Interviewer: The target is subunit F of the A-type ATP synthase from Pyrococcus furiosus, and the binder is an antibody Fv.

Target sequence: MKIVVMGDSDTVVGFRLAGVHEAYEYDESLESVERARNKLRELLERDDVGIILITERLAQRIGSLPEVKFPIILQIPDKFGSIYGEDILRDVVRRAIGVELKR

Starting design: VH: EVQLVQSGAEVKKPGSSVKVSCKASGYTFTSYWMHWVRQAPGQGLEWIGEILPDDDLTNYNQKFKDRATLTVDKSTSTAYMELSSLRSEDTAVYYCARLLPLPGQFNSLDIWGQGTLVTVSS VL: DIQMTQSPSSVSASVGDRVTITCKASQGILYSVAWYQQKPGKSPKLLIYAAGNRASGVPSRFSDSGSGTDFTLTISSLQPEDFATYFCQQNFDPPYTFGGGTKVEIK

This is the structural model for those sequences.
Amino acid sequence: MKIVVMGDSDTVVGFRLAGVHEAYEYDESLESVERARNKLRELLERDDVGIILITERLAQRIGSLPEVKFPIILQIPDKFGSIYGEDILRDVVRRAIGVELKR
Amino acid sequence: EVQLVQSGAEVKKPGSSVKVSCKASGYTFTSYWMHWVRQAPGQGLEWIGEILPDDDLTNYNQKFKDRATLTVDKSTSTAYMELSSLRSEDTAVYYCARLLPLPGQFNSLDIWGQGTLVTVSS
Amino acid sequence: DIQMTQSPSSVSASVGDRVTITCKASQGILYSVAWYQQKPGKSPKLLIYAAGNRASGVPSRFSDSGSGTDFTLTISSLQPEDFATYFCQQNFDPPYTFGGGTKVEIK
């Protein structure tokens, strides 16, 4: 099963050196974001991809990401750090452990 | 405590424009997509478009591309939807809604404004 | 554009009944569907998103199933407060279209 990274030039170079199987580079232009969206759909249809690493910035600009049970899609920070604040971290923790505010 | 509060009801004549506001509070406004959806009386929901406030990046439903304009004012955490060349069939409740802010996989509209009724009549 | 065909348009049922609502996408959308409840005069409320995740405060009698093109929302034991209109939405590719809605009426 392959590990694929999608993100900016600096992130892609770093993960390529770390040994990911495929790396795809995108910038902030509308055309580049659309190419990233299309590539993501393509990767989700492949049977040899196990993990997709996508930078938080690229995922944010794509917006709605396709929903799948497999492969694992993991958002990673780029060299400028995480763009999500404390409010999203709280929601992620709540959902990950299944805790609802009103039980 | 996350809230989206919209401007009040509007009555407009055909051919005019309307600008609906949506003020966000309780979260980092610039980091999350804001969507706009409308509902004509007795009908279903229709997606108009979306905007990412940080970059003013927009996507529009092609049906509205020539008439709808989405903008934001980051200093007031307010999103705006302007619809021009109004017709009677544009009579609807217009909603703003925030994209669910989970990194990874959960992409749905979790918080909605109360809605703004726009009535277009002669 | 991806069309979401929702059925039935309305259903009349008794308290305790099992209600099933379906949405069919015009193309494969993986698990990329969300379900909303709307009560008269109110904004839509998120019920379920992606692969059976219930939004906060949503009772366990609400569940969904399906992938690809065919999706269902099930209310396992209808309660009086479930009188509302229900919508599916695909969130796979913009424009993020909705189904036509299903009005659930309590007899």
């Amino acid at each position: 099963m392959k590990i694929v990274v999608m993100g900016d030039s600096d992130t892609v170079v770093g993960f390529r050196l770390a040994g990911v199987h495929e790396a795809y580079e995108y910038d902030e232009s509308l055309e580049s974001v659309e190419r990233a969206r299309n590539k993501l759909r393509e990767l989700l249809e492949r049977d040899d991809v196990g993990i997709i690493l996508i930078t938080e910035r690229l995922a944010q600009r794509i917006g709605s990401l396709p929903e799948v049970k497999f492969p694992i899609i993991l958002q990673i920070p780029d060299k400028f750090g995480s763009i999500y604040g404390e409010d999203i971290l709280r929601d992620v923790v709540r959902r990950a452990i299944g805790v609802e505010l009103k039980r | 405590e996350v809230q989206l509060v919209q401007s009040g009801a509007e009555v407009k004549k055909p051919g005019s424009s309307v600008k609906v506001s949506c003020k966000a509070s309780g979260y980092t406004f610039t980091s999350y997509w804001m969507h706009w959806v409308r509902q004509a009386p007795g009908q279903g929901l229709e997606w108009i478009g979306e905007i990412l406030p940080d970059d003013d990046l927009t996507n529009y439903n092609q049906k509205f591309k020539d008439r709808a304009t989405l903008t934001v004012d980051k200093s007031t955490s307010t999103a705006y939807m302007e619809l021009s060349s109004l017709r009677s069939e544009d009579t609807a409740v217009y909603y703003c809604a925030r994209l669910l802010p989970l990194p990874g996989q959960f992409n749905s509209l979790d918080i909605w404004g109360q809605g703004t009724l726009v009535t277009v009549s002669s | 554009d991806i069309q979401m065909t929702q059925s039935p348009s309305s259903v009349s049922a008794s308290v305790g009944d099992r209600v099933t609502i379906t949405c069919k996408a015009s193309q494969g959308i993986l698990y990329s569907v969300a379900w909303y409840q709307q009560k008269p005069g109110k904004s839509p409320k998120l019920l379920i998103y992606a692969a059976g995740n219930r939004a906060s405060g949503v009772p366990s009698r609400f569940s969904d199933s399906g992938s690809g093109t065919d999706f269902t929302l099930t209310i396992s034991s209808l309660q009086p407060e479930d009188f509302a209109t229900y919508f599916c939405q695909q969130n796979f590719d913009p424009p993020y279209t909705f189904g036509g809605g299903t009005k659930v009426e309590i007899k």

What is the site like?

Designer: It centers on a helix carrying Gln60 and Arg61 and the following loop, Gly63 to Lys69. All structures and effects on binding here are computed estimates, untested by experiment. HC and LC mark the antibody's heavy and light chains, each numbered sequentially; unmarked residues are the target's.

Interviewer: What does HC Ser31→Tyr/HC Pro101→Tyr/HC Leu102→Phe/LC Tyr96→Ser do?

Designer: HC Ser31 hydrogen-bonds to Gln60 through its backbone, and the others touch Ile88, Asp91 and Ser64, respectively. The candidate ranks lower than the parent sequence, meaning the best design so far. It has no reliable pose, though three added rings may crowd the interface.

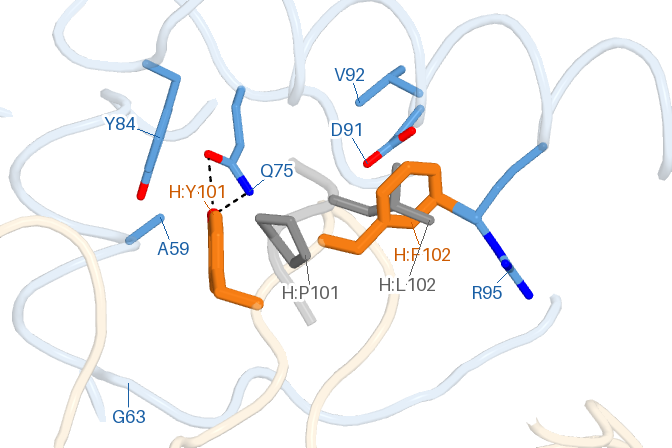
HC Leu102→Phe/HC Pro101→Tyr near Tyr84 and Asp91, with old side chains gray, new ones orange and target residues blue. Only one of the repeated predictions is pictured each time, with dashes for its possible hydrogen bonds; only those that persist from model to model count as bonds in the text.

Interviewer: And HC Leu100→Tyr/HC Asn107→Val/LC Asn91→Gln/LC Tyr96→Pro?

Designer: HC Leu100 has no steady contact. The other three meet Ser64, and HC Asn107 also hydrogen-bonds to Leu65 and Glu67. This is expected to be a weaker binder. Its placement is uncertain, but proline might distort the LC loop facing Ser64.

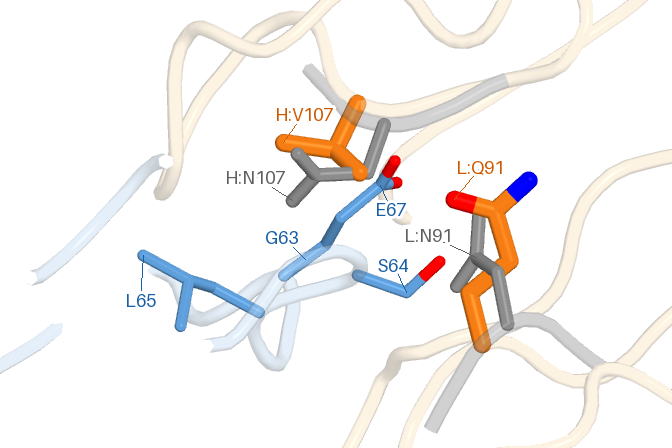
HC Asn107→Val/LC Asn91→Gln beside Ser64, Leu65 and Glu67.

Interviewer: How about HC Thr30→Tyr/HC Gln105→His?

Designer: The threonine only grazes Gln60, and the glutamine Glu67 and Val68. The pair scores below the parent sequence. With no dependable pose, those faint contacts don't explain why.

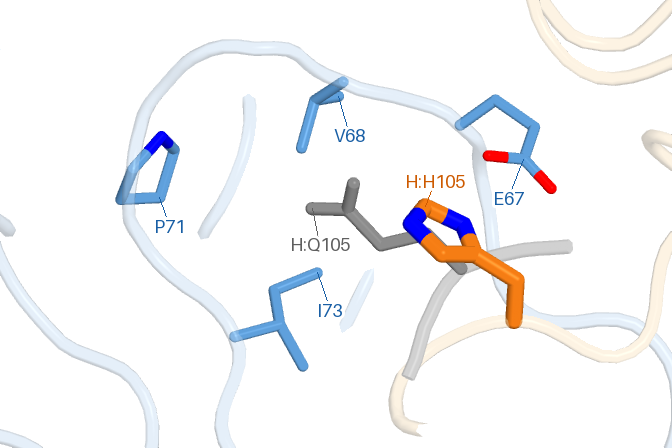
HC Gln105→His with Glu67, Val68 and Ile73.

Interviewer: What about HC Asn107→Gly/LC Val33→Leu?

Designer: HC Asn107 lies against Ser64 and bonds to Leu65 and Glu67, while LC Val33 has no regular partner. The candidate ranks far lower and cannot be placed reliably. Glycine may loosen the HC loop, or leucine may disturb the LC core.

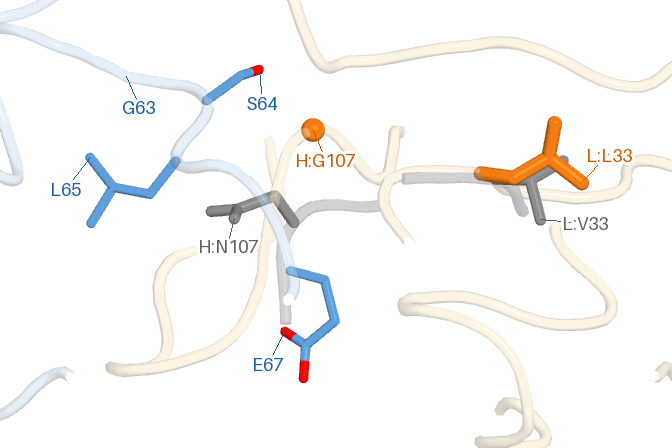
HC Asn107→Gly/LC Val33→Leu with Ser64, Leu65 and Glu67.

Interviewer: And LC Tyr31→Asp/LC Phe92→Gln?

Designer: LC Tyr31 lies along Glu67, Val68 and Lys69, pairing backbones with Glu67, and LC Phe92 rests on Pro66. The change is expected to reduce affinity sharply. No clear pose emerges, but it plausibly costs aromatic packing and brings a repelling charge toward Glu67.

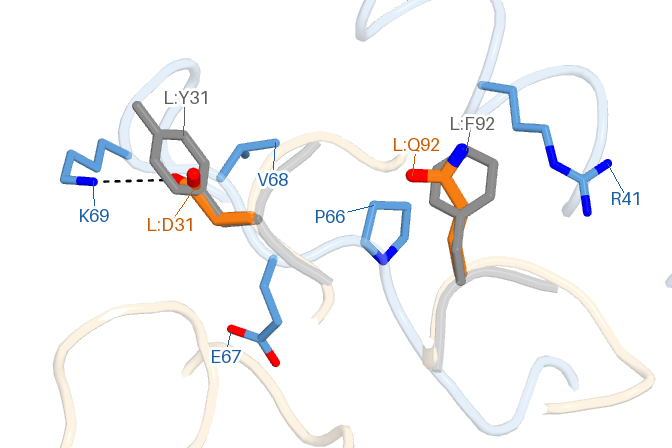
LC Tyr31→Asp/LC Phe92→Gln beside Pro66 through Lys69.

Interviewer: How does HC Pro101→Met/HC Gly104→Leu fare?

Designer: The proline touches Ile88, and the glycine skims Leu65 and Gln75. It ranks about level, so the parent sequence stays. Methionine reaches Gln60 and Tyr84, and leucine Arg95, but lost LC contacts with Ser64 and Pro66 may offset that.

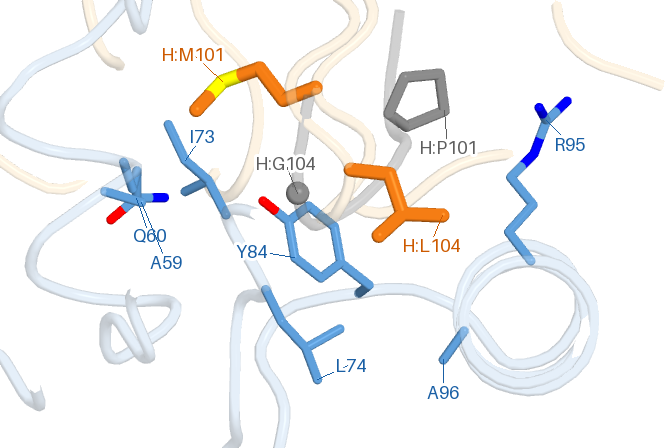
HC Pro101→Met/HC Gly104→Leu with Gln60, Tyr84 and Arg95.

Interviewer: And HC Leu102→Arg/LC Pro94→Asp?

Designer: HC Leu102 sits against Asp91; LC Pro94 has no stable contact. The pair is computed to be roughly neutral. Arginine bonds to Gln75 through its backbone and aspartate finds no partner, so neither charge appears to earn a salt bridge.

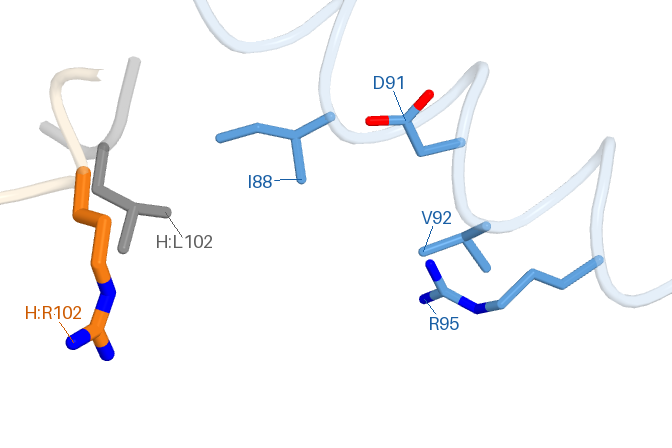
HC Leu102→Arg near Asp91 and Arg95.

Interviewer: What of HC Leu100→Asp/HC Gly104→Leu/LC Tyr31→Arg/LC Ser56→Leu?

Designer: Only LC Tyr31 has substantial contacts, along Glu67 to Lys69. The set is computed to be unfavorable, with an uncertain pose. Both charges tried at LC position 31 accompany losses, suggesting that the ring matters, though neither is tested alone.

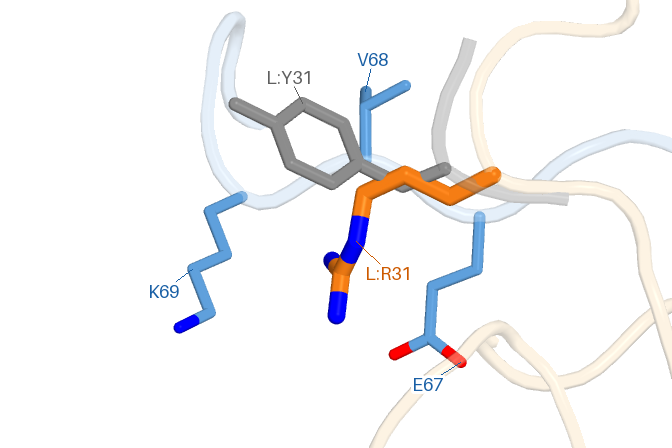
LC Tyr31→Arg beside Glu67, Val68 and Lys69.

Interviewer: And HC Asp56→Gly/HC Pro101→Gln/HC Gln105→Asn/HC Phe106→Tyr?

Designer: The aspartate has no steady partner, the proline touches Ile88, and the other two brush Glu67. The candidate scores about even. The pose shifts, with HC Gln101 bonding to the backbones of Ala59 and Gly63, and HC Asn105 to that of Pro66. Packing lost at Gln75, Tyr84 and Ile88 may cancel those gains.

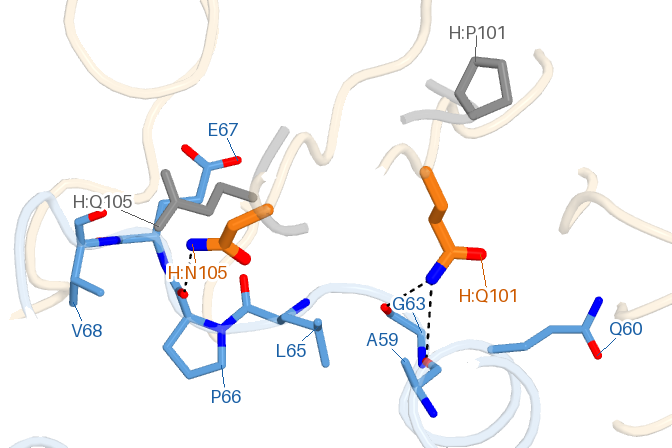
HC Gln105→Asn/HC Pro101→Gln with Ala59, Gly63 and Pro66.

Interviewer: What happens with HC Tyr32→Asn/LC Ser32→Phe?

Designer: HC Tyr32 leans on Tyr84, and LC Ser32 hydrogen-bonds to the Glu67 backbone. This is expected to be a much weaker binder. The pose is unresolved, but phenylalanine lacks serine's hydroxyl and may not fit; losing the tyrosine could also contribute.

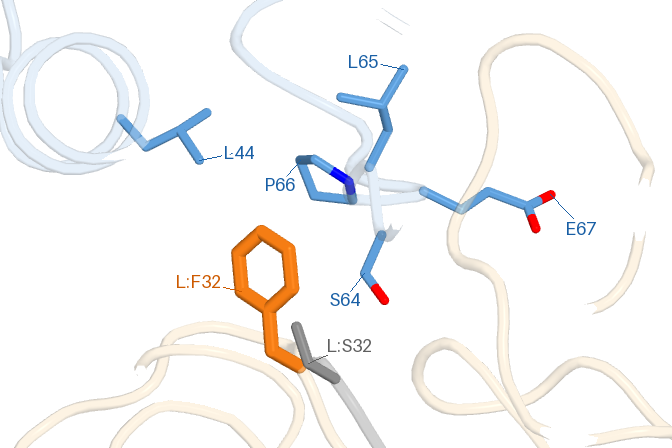
LC Ser32→Phe near Pro66 and Glu67.

Interviewer: And HC Ser31→His/HC Pro101→Phe/LC Ser56→Lys/LC Asn91→Ser?

Designer: HC Ser31 bonds to Gln60 and LC Asn91 to Ser64; HC Pro101 touches Ile88, and LC Ser56 nothing consistently. The ranking is essentially unchanged. Phenylalanine spreads over Ala59, Gln60, Gln75 and Tyr84, and histidine meets Ile83. However, the Ser64 bond and some neighboring packing disappear, apparently an even trade.

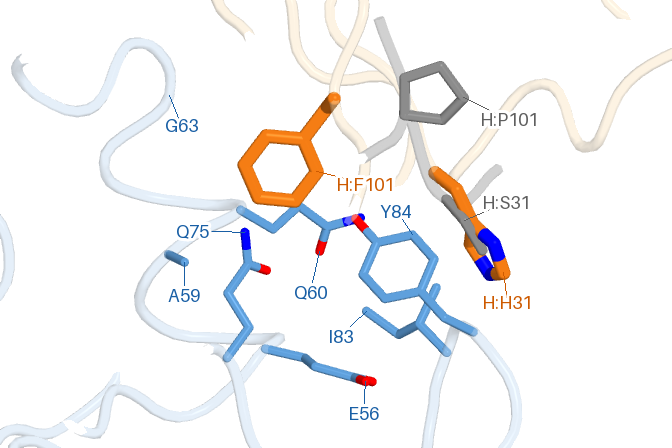
HC Pro101→Phe/HC Ser31→His with Gln60, Ile83 and Tyr84.

Interviewer: What about HC Asn107→Ser/LC Asn91→Lys?

Designer: Both asparagines contact Ser64, and HC Asn107 also bonds to Leu65 and Glu67. The candidate ranks higher and becomes the parent sequence. LC Lys91 forms a salt bridge with Glu67, while HC Ser107 keeps the backbone bond to it. Charge pairing probably helps, and the smaller serine may make room, but their effects cannot be separated.

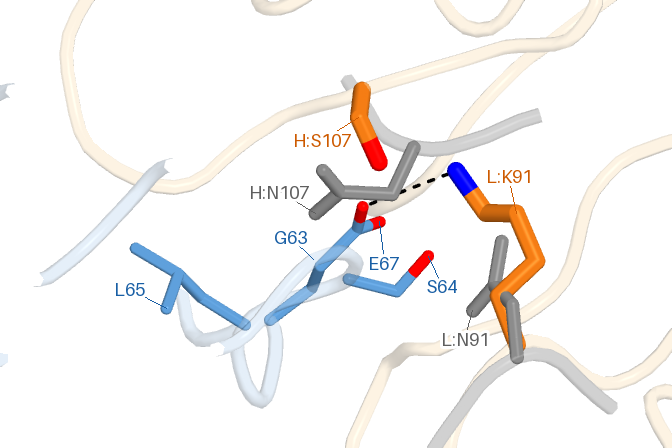
HC Asn107→Ser/LC Asn91→Lys beside Ser64 and Glu67.

Interviewer: From there, HC Tyr27→Lys/LC Phe92→Gln?

Designer: HC Tyr27 grazes Asp87, and LC Phe92 covers Arg41 and Pro66. This scores far below the parent sequence, without a trustworthy pose. LC Phe92→Gln now features in two large losses, which implicates that ring without isolating it.

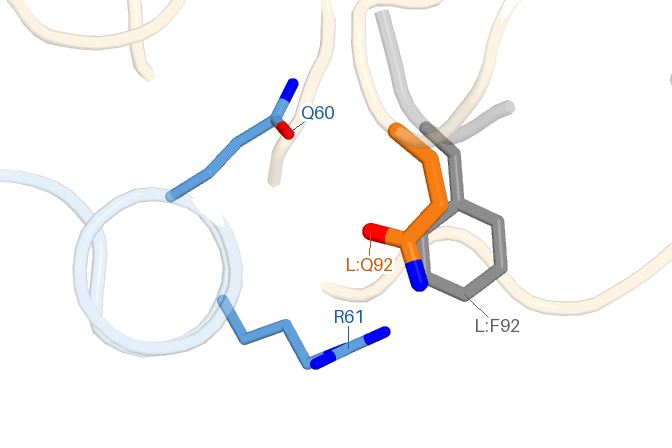
LC Phe92→Gln, with the old binder overlaid on the new pose and Gln60 and Arg61 drawn.

Interviewer: And HC Pro101→Gln/HC Phe106→Lys/LC Leu30→Tyr/LC Ala51→Val?

Designer: In order, the old residues touch Tyr84, Glu67, Val68 and, faintly, Lys69. The set is expected to enhance affinity and is carried forward. LC Tyr30 keeps Val68 and adds packing and a hydrogen bond to Leu44, at its backbone. HC Gln101 bonds to the Gly63 backbone, while the lysine and valine make little contact. Tyrosine's reach and hydroxyl are a plausible reason, though any of the four could contribute.

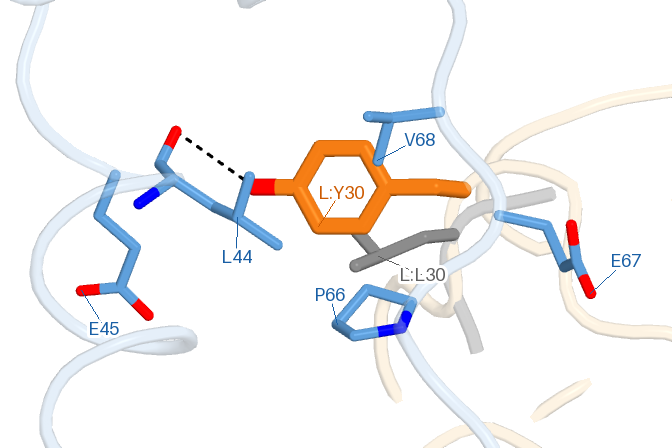
LC Leu30→Tyr with Leu44 and Val68.

Interviewer: How does HC Leu99→Phe/HC Leu100→Asn compare?

Designer: HC Leu99 rests on Gly63, and HC Leu100 still lacks a steady contact. The candidate scores above the parent sequence and replaces it. Phenylalanine covers Gly63 and Ser64, while asparagine has no consistent partner. Hydrogen bonds appear from HC Ser107 to Glu67 and from LC Lys91 to Ser64, so the pair may seat the target loop better.

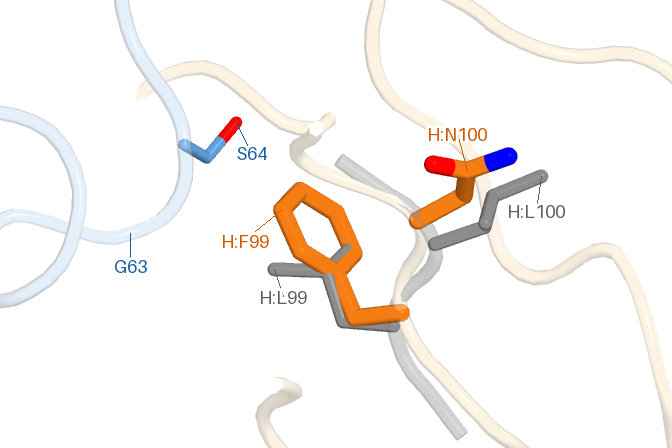
HC Leu99→Phe/HC Leu100→Asn beside Gly63 and Ser64.

Interviewer: And HC Phe99→Leu/HC Gln101→Arg?

Designer: Both old residues touch Gly63, the phenylalanine also Ser64. Predicted affinity is about the same, and the parent sequence stands. Leucine keeps Gly63, and arginine merely brushes Gln60. New contacts with Val33, Leu74 and Gln75 may balance bonds lost at Ser64 and Glu67, so HC Phe99 doesn't look essential.

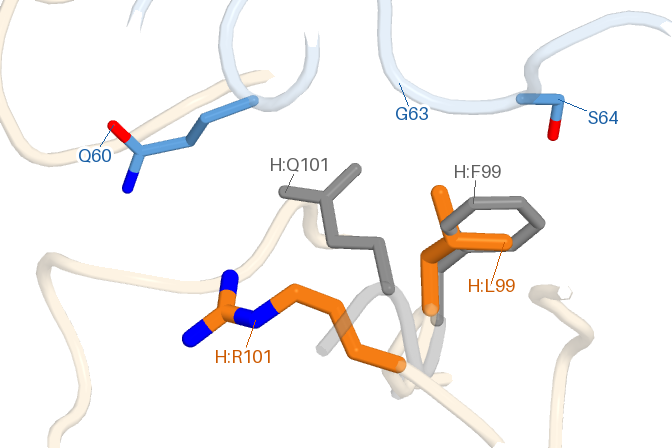
HC Phe99→Leu/HC Gln101→Arg with Gln60, Gly63 and Ser64.

Interviewer: What about HC Ser31→Asn/HC Gln101→His?

Designer: The serine bonds to Gln60, and the glutamine lies against Gly63. This ranks alongside the parent sequence and is not kept. Histidine bonds to the Gly63 backbone and touches Leu65, perhaps compensating for the Gln60 bond that asparagine loses.

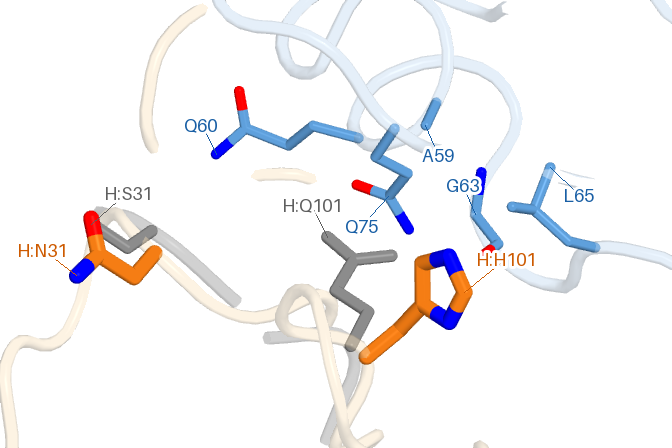
HC Gln101→His/HC Ser31→Asn near Gln60, Gly63 and Leu65.

Interviewer: Which design is best overall?

Designer: It carries HC Leu99→Phe/HC Leu100→Asn/HC Pro101→Gln/HC Phe106→Lys/HC Asn107→Ser and LC Leu30→Tyr/LC Ala51→Val/LC Asn91→Lys. It ranks far higher than the start, with moderate confidence in its predicted interface.

Its sequence: VH: EVQLVQSGAEVKKPGSSVKVSCKASGYTFTSYWMHWVRQAPGQGLEWIGEILPDDDLTNYNQKFKDRATLTVDKSTSTAYMELSSLRSEDTAVYYCARFNQLPGQKSSLDIWGQGTLVTVSS VL: DIQMTQSPSSVSASVGDRVTITCKASQGIYYSVAWYQQKPGKSPKLLIYAVGNRASGVPSRFSDSGSGTDFTLTISSLQPEDFATYFCQQKFDPPYTFGGGTKVEIK

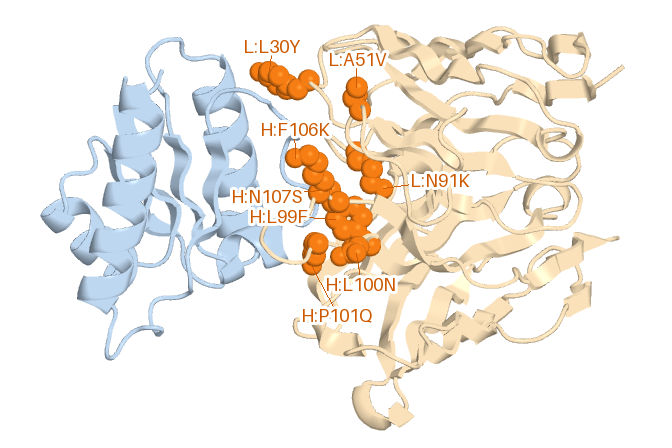
The whole final complex, with the target pale blue, the binder pale orange and substituted side chains as orange spheres.

Interviewer: So what does this target want from a binder?

Designer: The predictions favor aromatic packing and hydrogen bonds along Gly63 to Lys69. LC Tyr30 spans Leu44 and Val68, LC Tyr31 follows Glu67 to Lys69, LC Phe92 covers Arg41 and Pro66, and LC Tyr96 and HC Phe99 meet Ser64. Small hydroxyl side chains, LC Ser32 and HC Ser107, bond to Glu67. LC Lys91 is favored together with HC Ser107, although its salt bridge is absent from the final model.

Around that core, HC Trp33, HC Leu52 and HC Leu57 cover the helix at Gln60 and Arg61. Acidic residues meet the arginines: HC Asp54 with Arg57, HC Asp55 with Arg57 and Arg61, and LC Asp93 with Arg41. No candidate varies those positions.

HC position 101 accepts varied side chains, but extra contacts there don't guarantee a gain. With the caution that every substitution comes in a group, the predictions argue against removing the rings at LC positions 31, 92 and 96, adding bulk at LC position 32, or placing glycine or valine at HC position 107.